# Side-chain substitutions in a sulfurtransferase minibinder

The target was a sulfurtransferase from Pseudomonadota.

Target sequence: MFAMLMGLKSIAPNELHGRIGQGGLTVVDVNARHSWLRARVPGAINLPPDIEAAMLPADQAAPLVFYCSNPLCRKAPQAARKAEKLGYADVRVMSAGITGWVGAHLPVESGEGAG

Starting minibinder sequence: SFEALLDKVDDNPEAFFSMSDEQLRAVFNAIVAEAERDDRERDPGGGSRRKFERNVREFRREFLALLAKRQ

Computed backbone of the complex, before any changes:
């Protein structure tokens, strides 16, 4: 919902799941660390919503997907807008958040992850 | 405060269902105001304004649908 209001591109959970399998995608979880440890999109890195360029791939053409908790959460759209201002050309938001991902019965990772 | 309400919604969608009508109106207005500031900063010339106004109408429709599920 909020991503659409800001004019940001979105991606549905099932489509994101298919795209993760293809490789070359950076998925960013902007939830609190304890949420990321409990359940995350497979391979998602955990960053604060106030992202910096040093936290992202150096290649600004690299595709980025941001998500947070739910469709009303502002954190992922705010991070996505900042990535666009930093010069990233292919930025999307999974608006459903981790709540929508789990509700779609998609696989999650947990624990300290290998990064 | 509006900021505290928005922070709760960011982390917990169920907070939305416990809010009063006055709080929900305040949340809606605060979200639209934030998005309006972003639109003005992104495109000071106003070329995106018609698209932004369409997005507000769609957001209002989705927000009202979410309210209906509260019943």
């Amino acid at each position: 919902m909020f991503a659409m209001l800001m004019g940001l591109k979105s991606i549905a959970p099932n489509e994101l799941h298919g795209r993760i399998g293809q490789g070359g995608l950076t998925v960013v979880d902007v939830n609190a660390r304890h949420s990321w440890l409990r359940a995350r999109v497979p391979g998602a890195i955990n960053l604060p919503p106030d992202i910096e360029a040093a936290m992202l791939p150096a290649d600004q053409a690299a595709p980025l997907v941001f998500y947070c908790s739910n469709p009303l959460c502002r954190k992922a759209p705010q991070a996505a807008r900042k990535a666009e201002k930093l010069g990233y050309a292919d930025v999307r938001v999974m608006s459903a958040g981790i709540t929508g991902w789990v509700g779609a019965h998609l696989p999650v990772e947990s624990g300290e992850g290998a990064g | 405060s509006f900021e505290a309400l928005l922070d709760k919604v960011d982390d917990n969608p169920e907070a939305f269902f416990s809010m009063s009508d006055e709080q929900l109106r305040a949340v809606f207005n605060a979200i639209v105001a934030e998005a309006e500031r972003d639109d003005r900063e992104r495109d000071p010339g106003g070329g995106s304004r018609r698209k932004f106004e369409r997005n507000v109408r769609e957001f209002r429709r989705e927000f009202l649908a979410l309210l209906a599920k509260r019943q």

All structures were predicted, and every binding outcome was computed from them rather than measured.

## Helix 1 and the target around Leu72 and Arg74

Glutamine in place of Leu6, in the binder's first helix, weakened the modelled interaction. The leucine had rested against target Arg74, and the variant could not be placed on the target reliably. Arginine has a hydrocarbon stem beneath its charged tip, which probably suited leucine better than a polar amide. The starting sequence remained the working design.

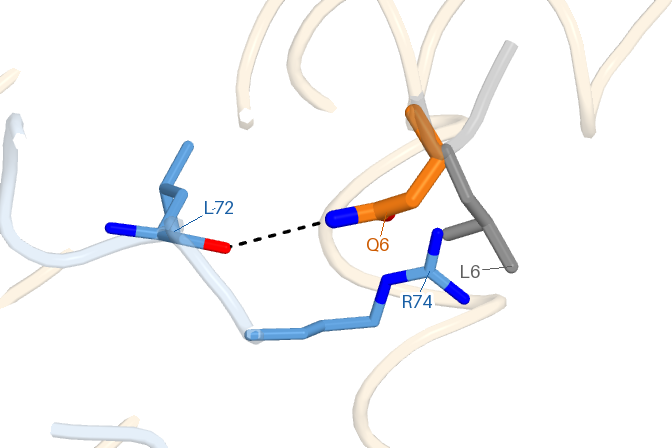
Glutamine in place of binder Leu6, with the old side chain gray, the new one orange, and target Leu72 and Arg74 blue. Only one of the repeated predictions is pictured each time, with dashes for its possible hydrogen bonds; the description keeps to bonds found in a majority of the models.

With aspartate in place of Val9, also in helix 1, the predicted interaction became weaker. Valine had touched target Leu72 while its backbone hydrogen-bonded to target Asn70. No dependable arrangement emerged for the variant, plausibly because a carboxylate is costly to shield from water beside a leucine. Valine stayed.

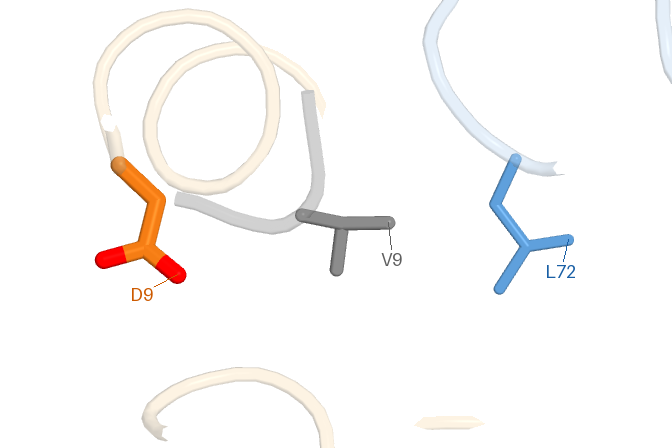
Aspartate in place of binder Val9 near target Leu72, with the variant laid onto the earlier design's pose.

Glutamine in place of Leu6, together with glutamate in place of Asn12, gave a weaker modelled interaction. Binder Asn12, in a loop, had only grazed target Asn70, and the variant's position was uncertain. The glutamine had already been unfavorable alone, so the glutamate evidently failed to rescue it. Neither was kept.

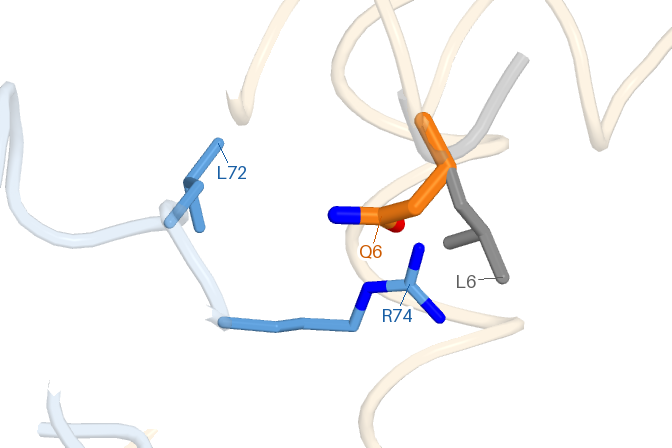
Glutamine in place of binder Leu6, shown with target Leu72 and Arg74.

Lysine in place of Asp10 made the computed interaction far weaker and was dropped. This helix 1 aspartate had nestled against target Cys73, Arg74 and Lys75, forming a salt bridge with Arg74 and a hydrogen bond to that residue's backbone. Its own backbone bonded to target Ser69 and Asn70. The variant had no trustworthy placement, but a positive charge would likely be repelled by this basic patch.

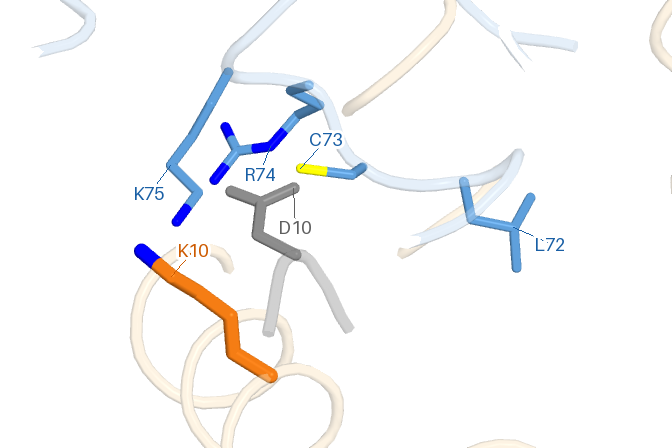
Lysine in place of binder Asp10, overlaid on the earlier design's pose, with target Leu72, Cys73, Arg74 and Lys75.

## The helices facing target Phe2, Leu5 and Leu72

Isoleucine in place of Glu34 and alanine in place of Asp38, both in helix 3, weakened the predicted interaction. Glu34 had lain against target Phe2, paired with Arg74 and hydrogen-bonded to Gln78, while Asp38 had touched target Met6 and paired with Arg81. Removing both acids may have left these arginines poorly compensated. The resulting pose was uncertain, the individual effects could not be separated, and the pair was set aside.

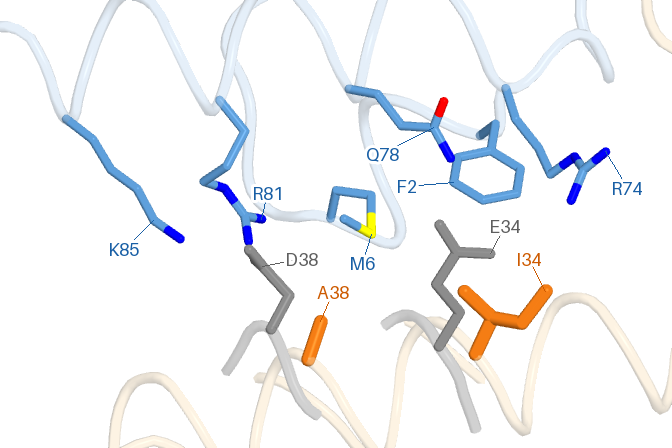
Isoleucine in place of binder Glu34 and alanine in place of Asp38, with target Phe2, Met6, Arg74, Gln78, Arg81 and Lys85.

Tyrosine in place of Glu3 and methionine in place of Val9 left the modelled strength about the same. Glu3 had only brushed target Arg74, and tyrosine found no lasting partner. Methionine preserved the contact with target Leu72, though the backbone bond to Asn70 disappeared. A flexible nonpolar residue thus seemed acceptable at position 9, but the working design stayed as it was.

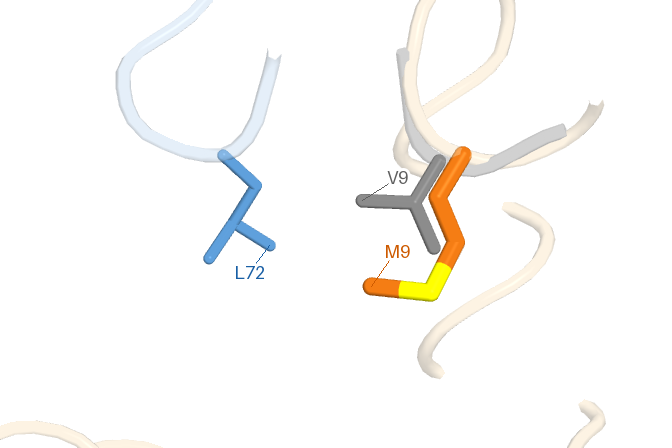
Methionine in place of binder Val9 beside target Leu72.

Lysine in place of both Arg49 and Val56, in helix 4, made little difference to the predicted interaction. Position 49 had no consistent target contact with either side chain. Val56 had leaned on target Leu5, which lysine scarcely reached, suggesting that this contact was dispensable. Neither substitution was carried forward.

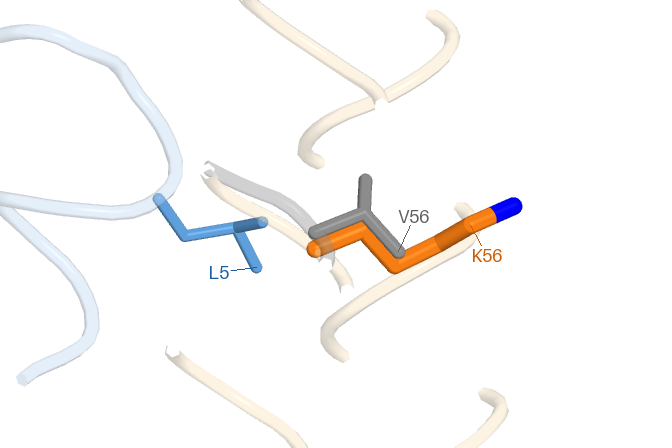
Lysine in place of binder Val56 beside target Leu5.

With leucine in place of Phe16, in helix 2, the modelled interaction became far stronger. Phenylalanine had pressed against target Leu72, whereas leucine only skimmed it, so the local contact did not explain the gain. Elsewhere, the backbone of binder Asp11 gained a hydrogen bond to target Ser69, and binder Arg42 gained one to the backbone of target Met6. The smaller side chain may have let the binder settle more comfortably. This variant became the working design.

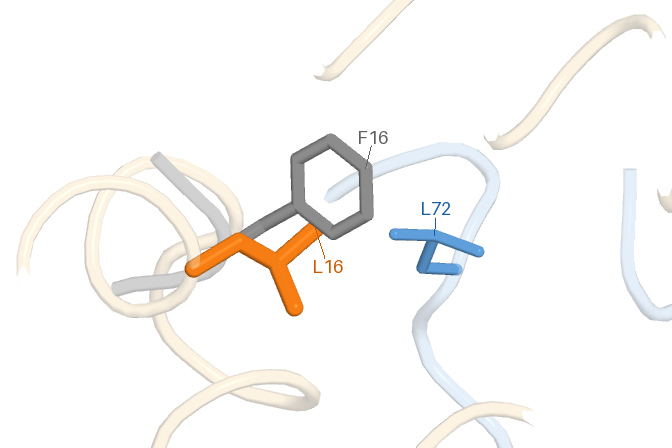
Leucine in place of binder Phe16 beside target Leu72.

## The basic patch at target Arg74 and Lys75

Glutamate in place of Ala4, combined with asparagine in place of Asp11, weakened the computed interaction. Position 4 did not engage the target before or after. Asparagine kept the backbone bond to target Ser69 but exchanged a salt bridge with Lys75 for a hydrogen bond. The lost charge pairing was the likelier cause, although it was not tested alone. Both helix 1 substitutions were discarded.

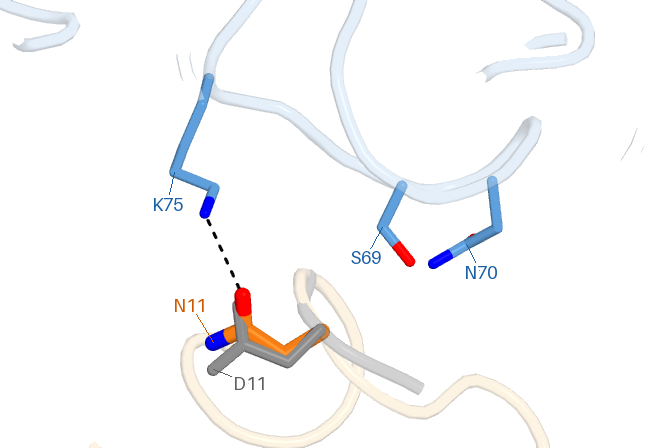
Asparagine in place of binder Asp11, with target Ser69, Asn70 and Lys75.

A variant with lysine in place of both Glu34 and Val56 was predicted to interact much more weakly and was not retained. Glu34 had engaged target Phe2, Arg74 and Gln78, and Val56 had met Leu5; the new contacts could not be assigned with confidence. Because lysine at 56 had been tolerated in an earlier pair, suspicion fell on the charge reversal next to target Arg74.

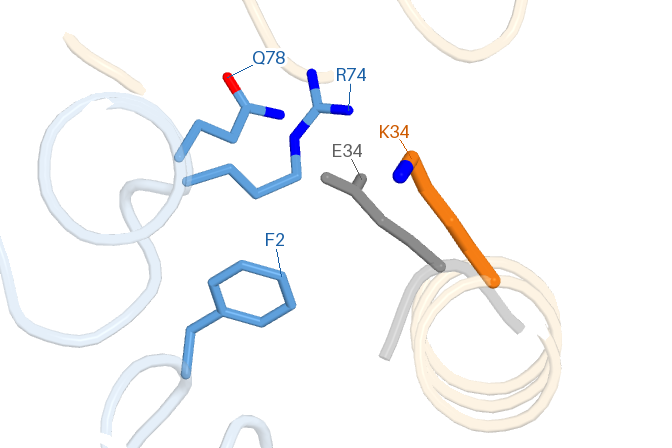
Lysine in place of binder Glu34, superimposed on the earlier design's pose, with target Phe2, Arg74 and Gln78.

Histidine in place of Leu6 sharply weakened the modelled interaction. Like leucine, it lay against target Arg74, and it added hydrogen bonds to that arginine and to the backbone of target Leu72. Binder Arg42, however, lost its bond to the target Met6 backbone. As with glutamine, a polar group seemed a poor replacement here, perhaps because its new bonds did not repay the cost of shedding water. Leucine was retained.

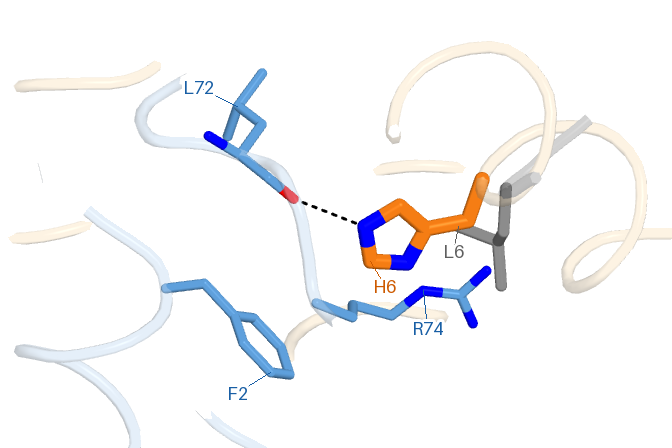
Histidine in place of binder Leu6, with target Phe2, Leu72 and Arg74.

## The target's N-terminal segment and Ser69–Cys73 loop

Arginine in place of Asn55, in helix 4, strengthened the predicted interaction. Asparagine had contacted target Met4 and Leu5 and hydrogen-bonded to the Met4 backbone. Arginine kept these contacts, bonded to the Leu5 backbone as well, and reached Gly7. Its length and hydrogen-donating tip probably suited the carbonyl groups along this segment. Arg55 joined Leu16 in the working design.

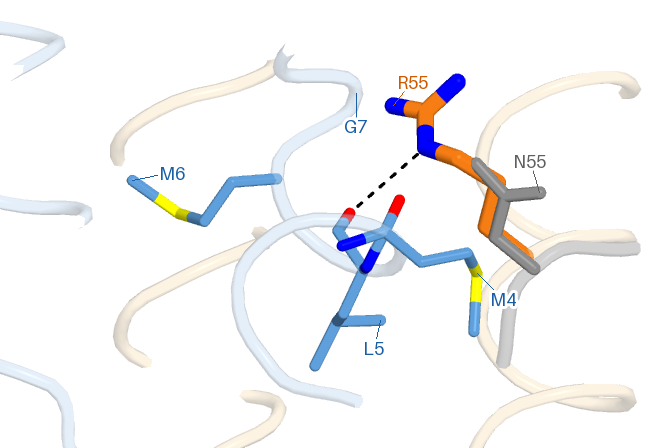
Arginine in place of binder Asn55, with target Met4, Leu5, Met6 and Gly7.

With tyrosine in place of Val9, the computed interaction grew weaker, so valine remained. Tyrosine still met target Leu72, but the backbone bond to Asn70 vanished, as did a salt bridge that binder Glu3 had by then formed with target Arg74. The methionine variant had lost the same backbone bond without evident cost, so the bulky, rigid ring was a more plausible cause.

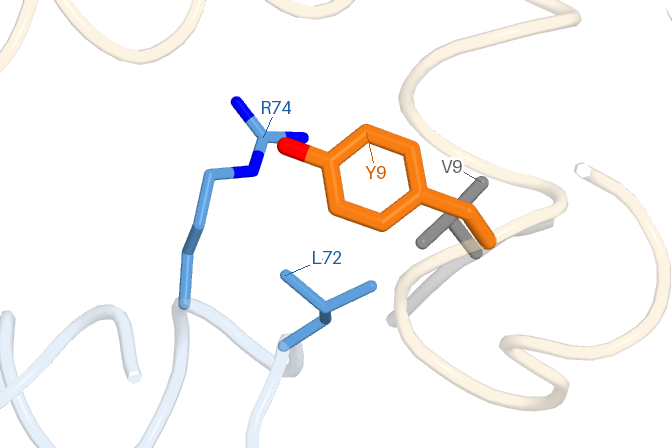
Tyrosine in place of binder Val9, with target Leu72 and Arg74.

Glutamate in place of Asp10 and alanine in place of Asp38 produced a far weaker modelled interaction. Glutamate kept the salt bridge with target Arg74 but not the bond to its backbone, and binder Val9 and Asp11 lost their backbone bonds to target Asn70 and Ser69, respectively. Alanine gave up target Arg81 and hardly reached Met6. The longer acid may have disturbed the fit along the loop, though its effect was not isolated. The pair was dropped.

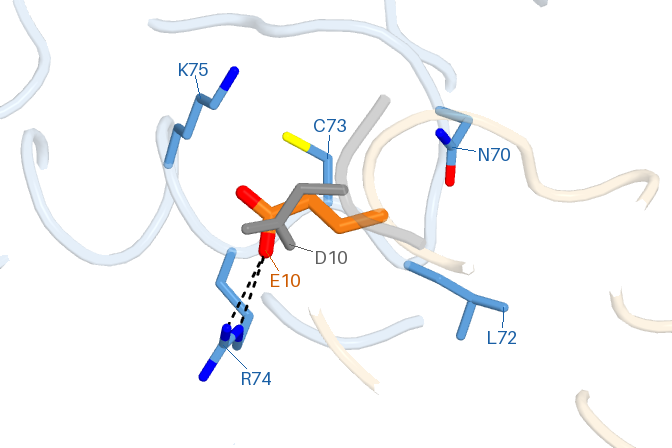
Glutamate in place of binder Asp10, with target Asn70, Leu72, Cys73, Arg74 and Lys75.

Methionine in place of Ile31 and alanine in place of Asp38 made the modelled interaction stronger. In helix 3, isoleucine had touched only target Phe2, whereas methionine spanned Phe2 and Leu72. Alanine stayed against target Met6 but lost the salt bridge to Arg81, which binder Glu41 took up. Binder Ala35 gained contact with Met6, and binder Glu34 settled against target Gln78 while losing its salt bridge to Arg74.

Broader nonpolar contact and a replacement charge pair could explain the gain, but neither substitution could be credited alone. The result also suggested that glutamate at 10 had been the main liability in the preceding variant. Both Met31 and Ala38 entered the working design.

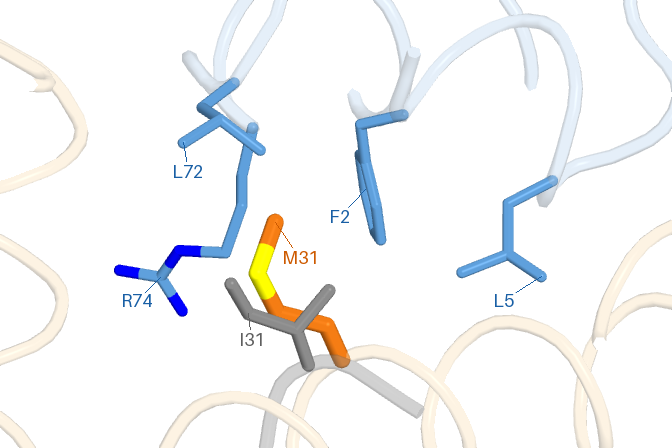
Methionine in place of binder Ile31, with target Phe2, Leu5, Leu72 and Arg74.

Tryptophan in place of Met31 left the predicted interaction essentially unchanged. The ring maintained contact with target Phe2 and Leu72 and extended to Arg74, but binder Leu16 and Leu66 both lost their hold on Leu72. The added surface may simply have offset what it displaced. Methionine stayed.

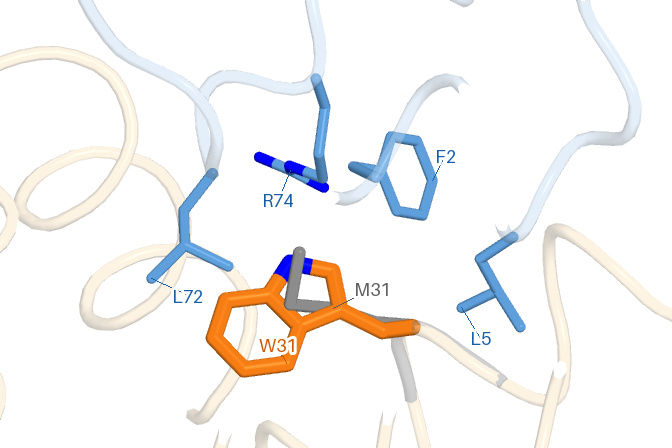
Tryptophan in place of binder Met31, with target Phe2, Leu5, Leu72 and Arg74.

## The whole interface

The highest-ranked design carried leucine in place of Phe16, methionine in place of Ile31, alanine in place of Asp38 and arginine in place of Asn55. Its modelled interaction was far stronger than that of the starting sequence, and its interface was predicted with confidence.

Final minibinder sequence: SFEALLDKVDDNPEALFSMSDEQLRAVFNAMVAEAERADRERDPGGGSRRKFERRVREFRREFLALLAKRQ

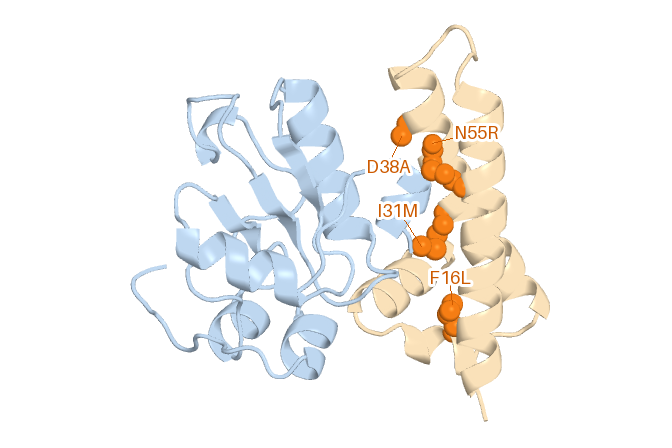
The whole final complex, with the target pale blue, the binder pale orange and the side chains that differ from the start as orange spheres.

At the target's basic patch, the predictions favored short acids on helix 1. Binder Asp10 met both the charge and the backbone of target Arg74, and binder Asp11 paired with Lys75, while leucine at position 6 supplied nonpolar contact with the arginine. On helix 3, the favored arrangement kept Glu34 against target Phe2 and Gln78, and allowed alanine at 38 with Glu41 pairing with target Arg81 and Lys85.

Around target Leu72 and Phe2, the models preferred moderately sized nonpolar side chains: valine or methionine at 9, leucine at 16 and methionine at 31, where tryptophan offered no advantage. Along the target's N-terminal segment, they favored arginine at 55, long enough to bond to the backbone of Met4 and Leu5, with binder Phe59 covering target Met1 and Leu5.

The predictions argued against polar residues at 6, aspartate or tyrosine at 9, phenylalanine at 16 and lysine at 10. Less directly, the paired substitutions warned against lengthening Asp10 or removing the negative charge at 11 or 34. Extra contacts at one position did not ensure a stronger predicted interaction when contacts elsewhere were lost.